The binder covers a patch of the target where loops carrying exposed valine, proline and phenylalanine side chains run beside a helical stretch bearing tryptophan and isoleucine, with acidic residues and histidines nearby. The target is a DUF7661 domain-containing protein from Pseudomonas, and the binder is an 88-residue minibinder that meets it through helix 3, helix 4 and a loop.

Target sequence: MMIYDVFGKLLGVRKAGEHWQVFRVDTGEGKHSRMHEVVIPDFVTEGEIAAWLDDIYHESARGPHREVKRLQ

Starting binder sequence: SEEEVVRRAAEKLREALKEGEAALERVLEEMMENAGSARGFVRMLEEQYRRLKAAGERLQLRRLKDFVNRFLVRLEARGISNWRAGNQ

Backbone model:
């Protein structure tokens, strides 16, 4: 599962079949729950996901968090 | 022509992005109806995303992404998921 730092929050993304699934990731334990308020269209490539999340959450940017970063 | 259809959709979308979310919803619903299939709708959506990205229209692209996210969330909450490619 890919992990993104979305302006200080951890989101997980994985491909299930041809569709993206998005998860809220708890710190340190690998616990996660499905996050239904984010739907990434199938045409978004793995390399584009960080930018996609950046645009959906840009109003949450604060302090030194200037962009969404892929952690793993 | 296919090029003409894409161009007309782009014009409607650009105007809707200026007007607000009610206009955006109507344009996306029209795109979905005109596409006649989930795959056709997703292709048109990708094409509009690509056009705005290539044009460097960063604010409009951000507004589109944000609204598309909420639109698709609402469709899935209603049990409408046939817009996903390869999932019937």
């Amino acid at each position: 599962m890919m992990i993104y730092d979305v302006f200080g929050k951890l989101l997980g993304v994985r491909k299930a079949g041809e569709h993206w699934q998005v998860f809220r990731v708890d710190t340190g334990e690998g616990k996660h729950s499905r996050m239904h308020e984010v739907v990434i269209p199938d045409f978004v490539t793995e390399g584009e996901i960080a930018a996609w999340l950046d645009d959906i959450y840009h109003e949450s940017a604060r302090g030194p968090h200037r962009e969404v970063k892929r952690l793993q | 022509s296919e090029e003409e259809v894409v161009r007309r959709a782009a014009e409607k979308l650009r105007e809707a992005l200026k007007e607000g979310e009610a206009a955006l919803e109507r344009v996306l619903e029209e795109m979905m109806e005109n596409a006649g299939s989930a795959r056709g709708f997703v292709r048109m959506l990708e094409e509009q995303y690509r056009r705005l990205k290539a044009a460097g229209e960063r604010l409009q692209l951000r507004r589109l992404k944000d609204f598309v996210n909420r639109f698709l969330v609402r469709l899935e909450a209603r049990g409408i998921s046939n817009w996903r490619a390869g999932n019937q």

All structures and binding outcomes here come from computer prediction, and none has been measured. Each mutant is made from, and compared with, the parent sequence, meaning the best binder design up to that point.

## Mutant 1: L45I and E76L

Binder Leu45, in helix 3, rests against target Phe43, while binder Glu76, in helix 4, grazes target Val39. Does predicted binding drop with L45I and E76L?

Prediction: Yes, it drops sharply, and the parent sequence stays. No reliable bound arrangement emerges. Isoleucine branches close to the backbone and may fit this helix less well, but either mutation could be responsible.

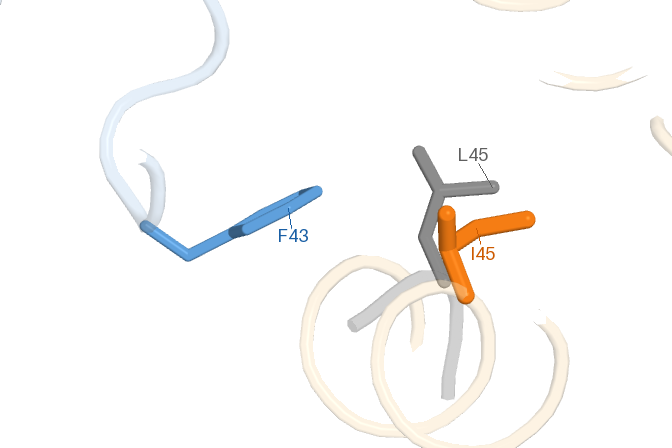
L45I beside target Phe43, with the old side chain in gray, the new one in orange and the target in blue. Only one of the repeated predictions is pictured each time, with dashes for its possible hydrogen bonds; the text follows the consensus of the predictions, so the two can differ.

## Mutant 2: N69F and E76Y

Binder Asn69, in helix 4, hydrogen-bonds to the target backbone at Glu37 and Val39 and touches target Ile56; binder Glu76 skims Val39. Are N69F and E76Y together expected to enhance affinity, reduce it or leave it unchanged?

Prediction: Strongly affinity-reducing, so neither is kept. The binder cannot be placed with confidence. A phenylalanine side chain cannot make asparagine's hydrogen bonds, a plausible cause, although E76Y may contribute.

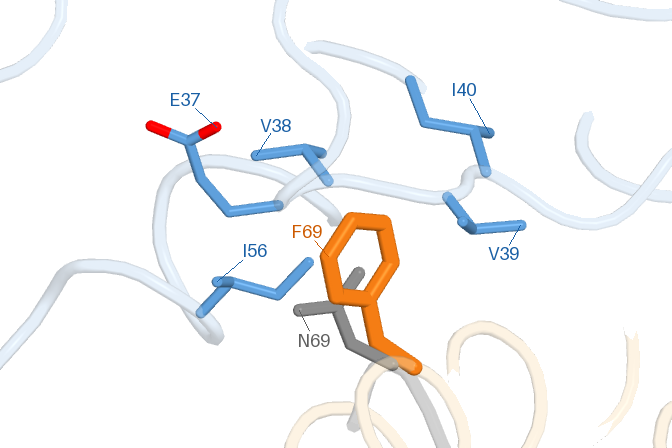
N69F laid onto the parent's pose, among target Glu37, Val38, Val39, Ile40 and Ile56.

## Mutant 3: N69L and L72R

Binder Asn69 holds the target's loop backbone, and Leu72, a turn along the same binder helix, lies against target Val39. Do N69L and L72R improve predicted binding?

Prediction: No, it is far worse, and both are discarded. The pose is again uncertain. Leucine approximates asparagine's size without its polar amide, and arginine puts a charge against a nonpolar surface; either could do the damage.

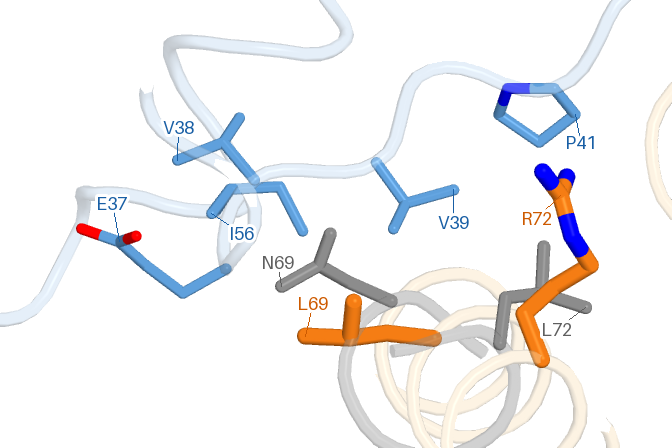
N69L and L72R with target Glu37, Val38, Val39, Pro41 and Ile56.

## Mutant 4: Y49F and R62M

Binder Tyr49, in helix 3, contacts target Phe43 and Trp52 and hydrogen-bonds to target Glu48. Binder Arg62, in helix 4, lies along target Asp55 and His58. Does modelled binding fall with Y49F and R62M?

Prediction: Yes, it falls, and the parent sequence stands. There is no dependable complex to inspect. The hydroxyl and the positive charge both faced acidic residues, so losing either may matter.

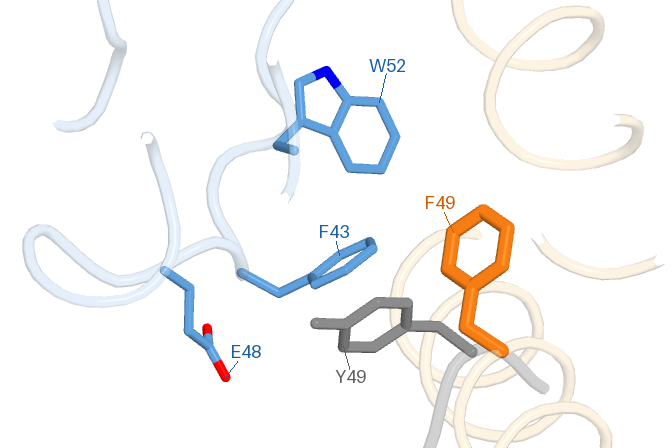
Y49F near target Phe43, Glu48 and Trp52.

## Mutant 5: D66V and V68T

In binder helix 4, Asp66 only brushes target Ile56, and Val68 just reaches target Pro41. Is the pair D66V and V68T predicted to be affinity-enhancing, affinity-reducing or neutral?

Prediction: Affinity-enhancing, and both join the parent sequence. Val66 lightly touches target Asp55 and Ile56, while Thr68 has no lasting contact. Binder Tyr49 loses its hydrogen bond to target Glu48, and binder Val73 leaves target Val39. These contacts do not explain the gain, though removing a negative charge near Asp55 may help.

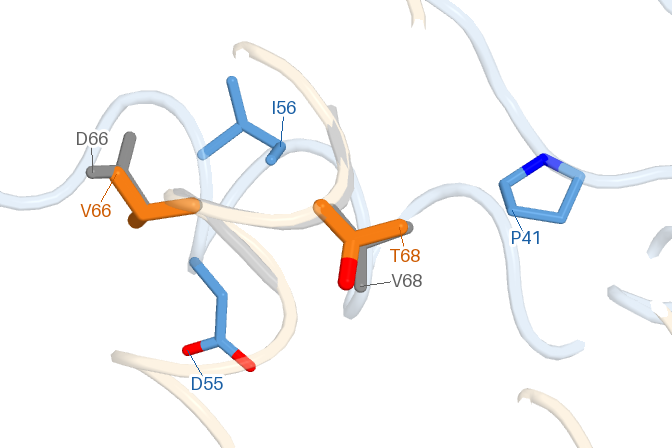
D66V and V68T with target Pro41, Asp55 and Ile56.

## Mutant 6: R84A and A85Y

In the binder's loop, Arg84 leans on target His19 and sits near the similarly charged target Arg34. Binder Ala85 skims target Glu18, His19 and Asp42. Do R84A and A85Y raise predicted binding?

Prediction: No, it stays about the same, and neither is adopted. Neither new residue keeps a steady hold on the target, suggesting that the old contacts add little or that relief of repulsion offsets their loss.

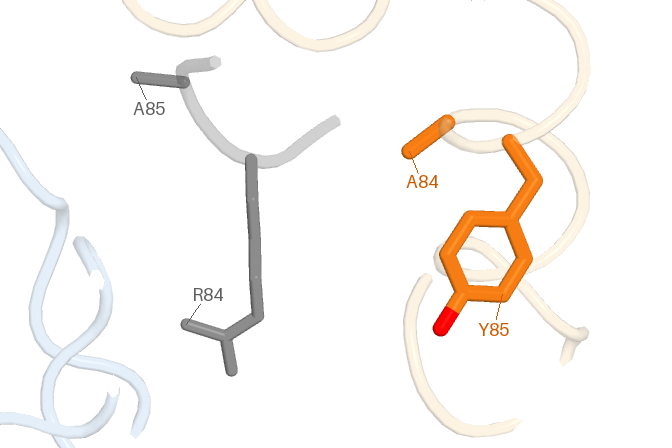
R84A and A85Y, with the old binder laid onto the new pose and no target residue near enough to draw.

## Mutant 7: R84D and A85G

Binder Arg84 still rests on target His19, with binder Ala85 in glancing contact alongside. Does computed binding drop with R84D and A85G?

Prediction: No, it holds about steady, and the parent sequence is retained. Asp84 grazes His19, Gly85 has no stable contact, and the binder shifts. Binder Val66 and Trp83 gain packing on target Ile56 and His19 respectively, while binder Lys53 loses its salt bridge to target Glu48. These changes may cancel out.

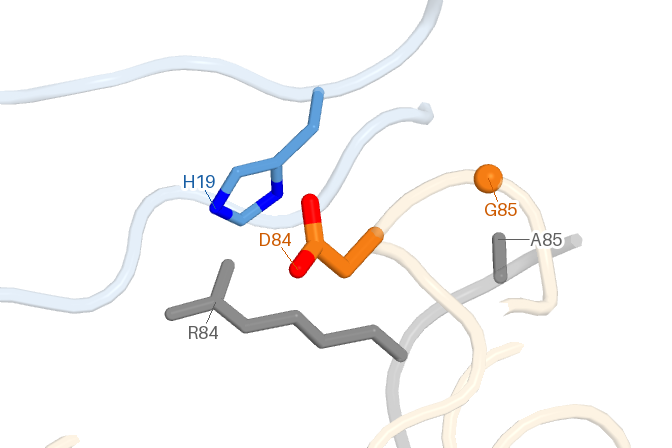
R84D and A85G near target His19, with the old binder laid onto the new pose.

## Mutant 8: V73Y and R84N

Binder Val73, in helix 4, touches target Glu37, and binder Arg84 touches target His19. Should V73Y with R84N be classed as enhancing, reducing or neutral for predicted affinity?

Prediction: Roughly affinity-neutral, so the pair is not kept. Tyr73 reaches target His36 as well as Glu37. Asn84 makes backbone-mediated hydrogen bonds with target His19 and Asp42 and lies against target Pro41. The added contacts bring no evident benefit.

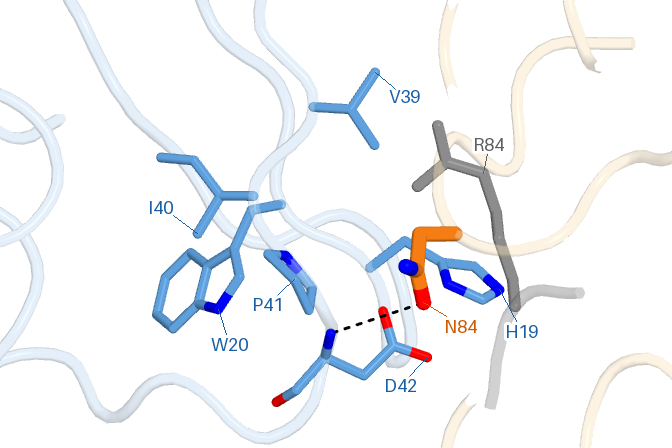
R84N among target His19, Trp20, Val39, Ile40, Pro41 and Asp42.

## Mutant 9: R62M and E76Y

Binder Arg62 lies against target Asp55 and His58, now with a salt bridge to the former and a hydrogen bond to the latter. Binder Glu76 brushes target Val39. Are R62M and E76Y expected to strengthen binding?

Prediction: No, it is much weaker, and both are dropped. Met62 preserves the packing without the polar bonds, and Tyr76 settles on Val39. Binder Arg39 gains a salt bridge to target Glu18, while binder Arg84 leaves target His19. Packing alone seems insufficient at position 62, though E76Y may share the blame.

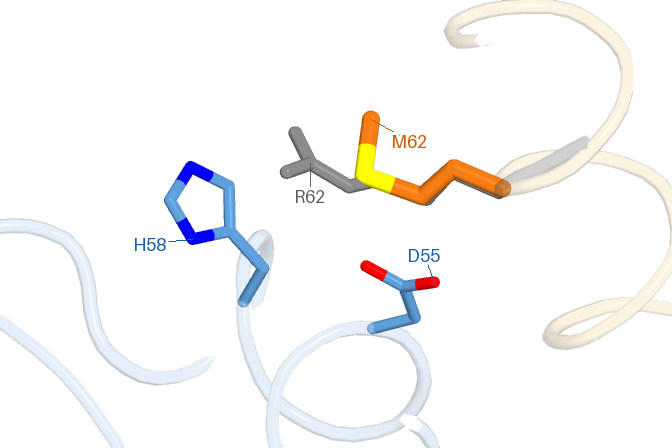
R62M against target Asp55 and His58.

## Mutant 10: Y49T and Q60L

Binder Tyr49 sits against target Phe43 and Trp52, whereas Gln60, in binder helix 4, has no regular target partner. Does predicted binding decline with Y49T and Q60L?

Prediction: No, it climbs, and both enter the parent sequence. Thr49 touches only Phe43, and Leu60 makes no steady contact. Binder Val66, Leu72 and Val73 gain packing on target Ile56, Pro41 and Val39 respectively, although binder Lys53 loses its bridge to target Glu48. A smaller residue at 49 may let helix 4 seat better, but its effect cannot be separated from that of Q60L.

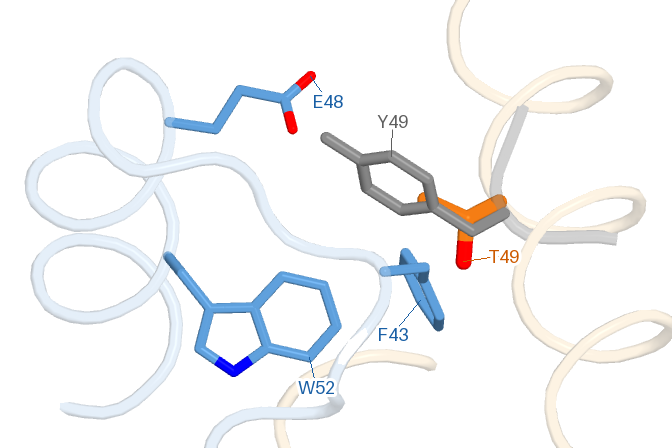
Y49T with target Phe43, Glu48 and Trp52.

## Mutant 11: R58M and R62E

Arg58 and Arg62 of binder helix 4 both form salt bridges with target Asp55, and Arg62 also touches target His58. Do R58M and R62E enhance, reduce or preserve modelled affinity?

Prediction: They reduce it greatly, and the parent sequence stays. No trustworthy pose results. Removing both positive charges and adding a negative one probably turns attraction to Asp55 into repulsion.

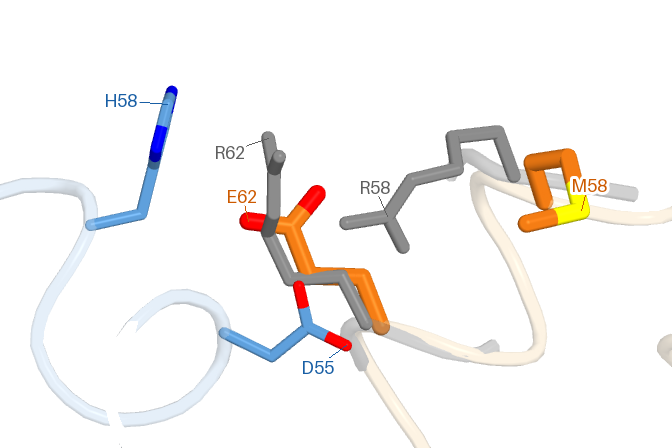
R58M and R62E near target Asp55 and His58.

## Mutant 12: T49Y and V66D

Binder Thr49 contacts target Phe43, and binder Val66 contacts target Ile56. Does restoring the starting residues with T49Y and V66D improve predicted binding?

Prediction: No, it is far worse, so Thr49 and Val66 remain. Tyr49 regains target Trp52, but Asp66 hardly reaches Ile56. Binder Arg58 loses its bridge to target Asp55, and binder Leu72 leaves target Pro41. Since Leu60 and Thr68 are still in the binder, the small residue at 49, the uncharged one at 66, or both appear to matter.

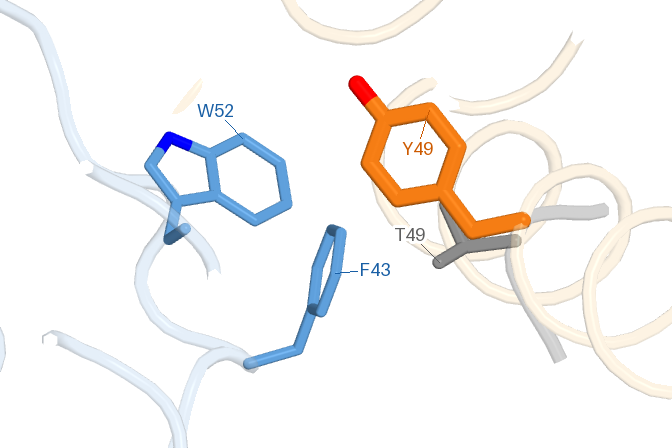
T49Y beside target Phe43 and Trp52.

## Mutant 13: R62Y and V73F

Binder Arg62 pairs with target Asp55 and rests on target His58, while binder Val73 meets target Glu37 and Val39. Is binding expected to drop with R62Y and V73F?

Prediction: Yes, steeply, and neither is kept. The binder's placement becomes uncertain. Tyrosine cannot replace the salt bridge, and position 73 tolerates an aromatic ring in mutant 8, so R62Y is the likelier cause.

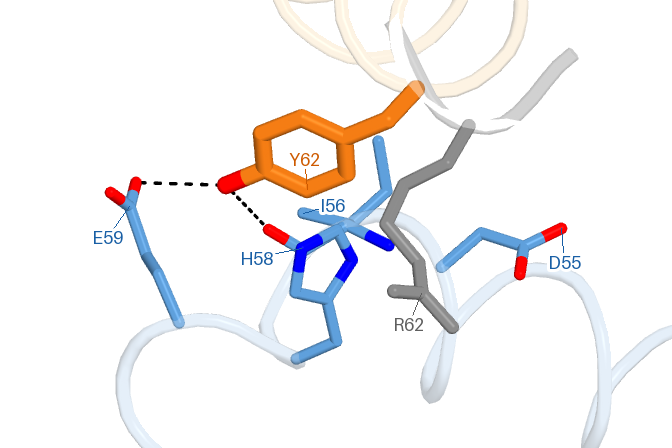
R62Y among target Asp55, Ile56, His58 and Glu59.

## Mutant 14: R62Q and K65W

In binder helix 4, Arg62 and Lys65 both bridge to target Asp55, and they lie against target His58 and Trp52 respectively. Is R62Q with K65W enhancing, reducing or neutral for computed affinity?

Prediction: Strongly affinity-reducing, leaving the parent sequence unchanged. No convincing complex forms. Glutamine can hydrogen-bond and tryptophan can pack, but neither supplies the positive charge that Asp55 seems to favor.

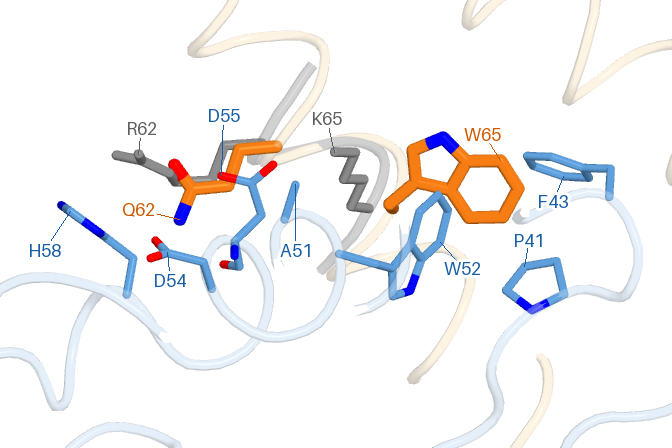
R62Q and K65W laid onto the parent's pose, with target Pro41, Phe43, Ala51, Trp52, Asp54, Asp55 and His58.

## Mutant 15: F41Y and E47R

Phe41 and Glu47, in binder helix 3, have no persistent contact with the target. Do F41Y and E47R make predicted binding better?

Prediction: Yes, it goes up, and both are carried forward. Neither new side chain steadily touches the target. However, binder Arg50 now hydrogen-bonds to the backbone of target Phe43, and both it and binder Lys53 form salt bridges with target Glu48. Replacing Glu47 may free Arg50 from an attraction within its own helix, or Tyr41 may adjust how that helix sits.

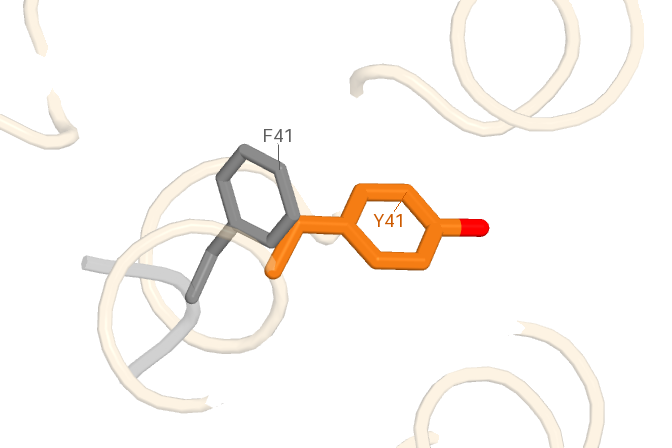
F41Y, with no target residue close enough to draw.

## Mutant 16: E46S and L72I

Binder Glu46, in helix 3, lies against target Phe43, and binder Leu72 spans target Val39 and Pro41. Does modelled binding drop with E46S and L72I?

Prediction: Yes, by a wide margin, and both are set aside. Ser46 still touches Phe43, but Ile72 keeps only Val39. Binder Arg50 loses its bonds to target Phe43 and Glu48, and binder Val73 leaves Val39. A shorter side chain at 46 or different branching at 72 may unsettle these neighbors.

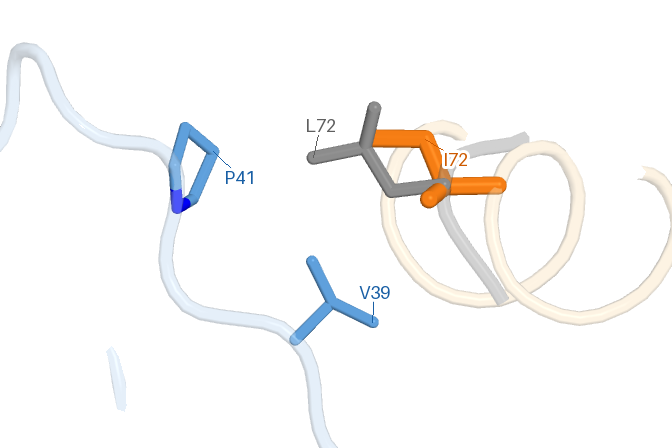
L72I beside target Val39 and Pro41.

## What does this target want from a binder?

The best design is mutant 15, which carries F41Y, E47R, Y49T, Q60L, D66V and V68T. It has a confidently modelled interface and is predicted to bind far better than the starting design.

Final binder sequence: SEEEVVRRAAEKLREALKEGEAALERVLEEMMENAGSARGYVRMLERQTRRLKAAGERLLLRRLKVFTNRFLVRLEARGISNWRAGNQ

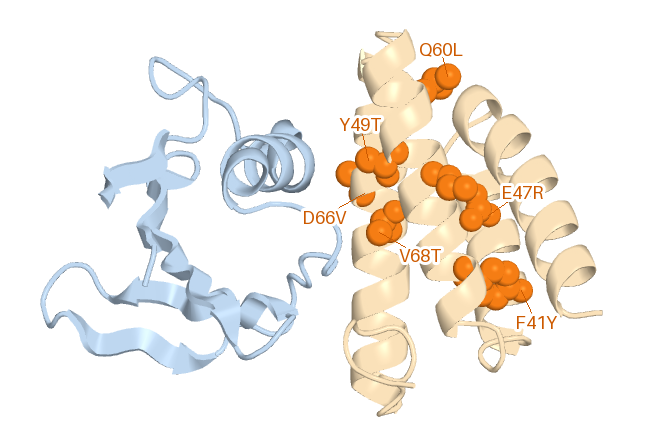
The final complex, with the target in pale blue, the binder in pale orange and side chains that differ from the start as orange spheres.

The predictions favor long, positive side chains at binder positions 62 and 65, facing target Asp55, and asparagine at 69 to bond with the target's loop backbone. Around these, they favor nonpolar packing: binder Val66 on target Ile56, and binder Leu72 across target Val39 and Pro41. In helix 3, the preferred arrangement sets binder Val42, Glu46 and a compact Thr49 against target Phe43, with binder Arg50 and Lys53 reaching target Glu48. Binder positions 84 and 85 accept varied side chains, and positions without direct contact are worth exploring.

The predictions argue against removing the charge at binder position 62, making 69 hydrophobic, replacing Leu72, or combining tyrosine at 49 with aspartate at 66. Because every mutant changes a pair of residues, these preferences for individual positions remain inferences.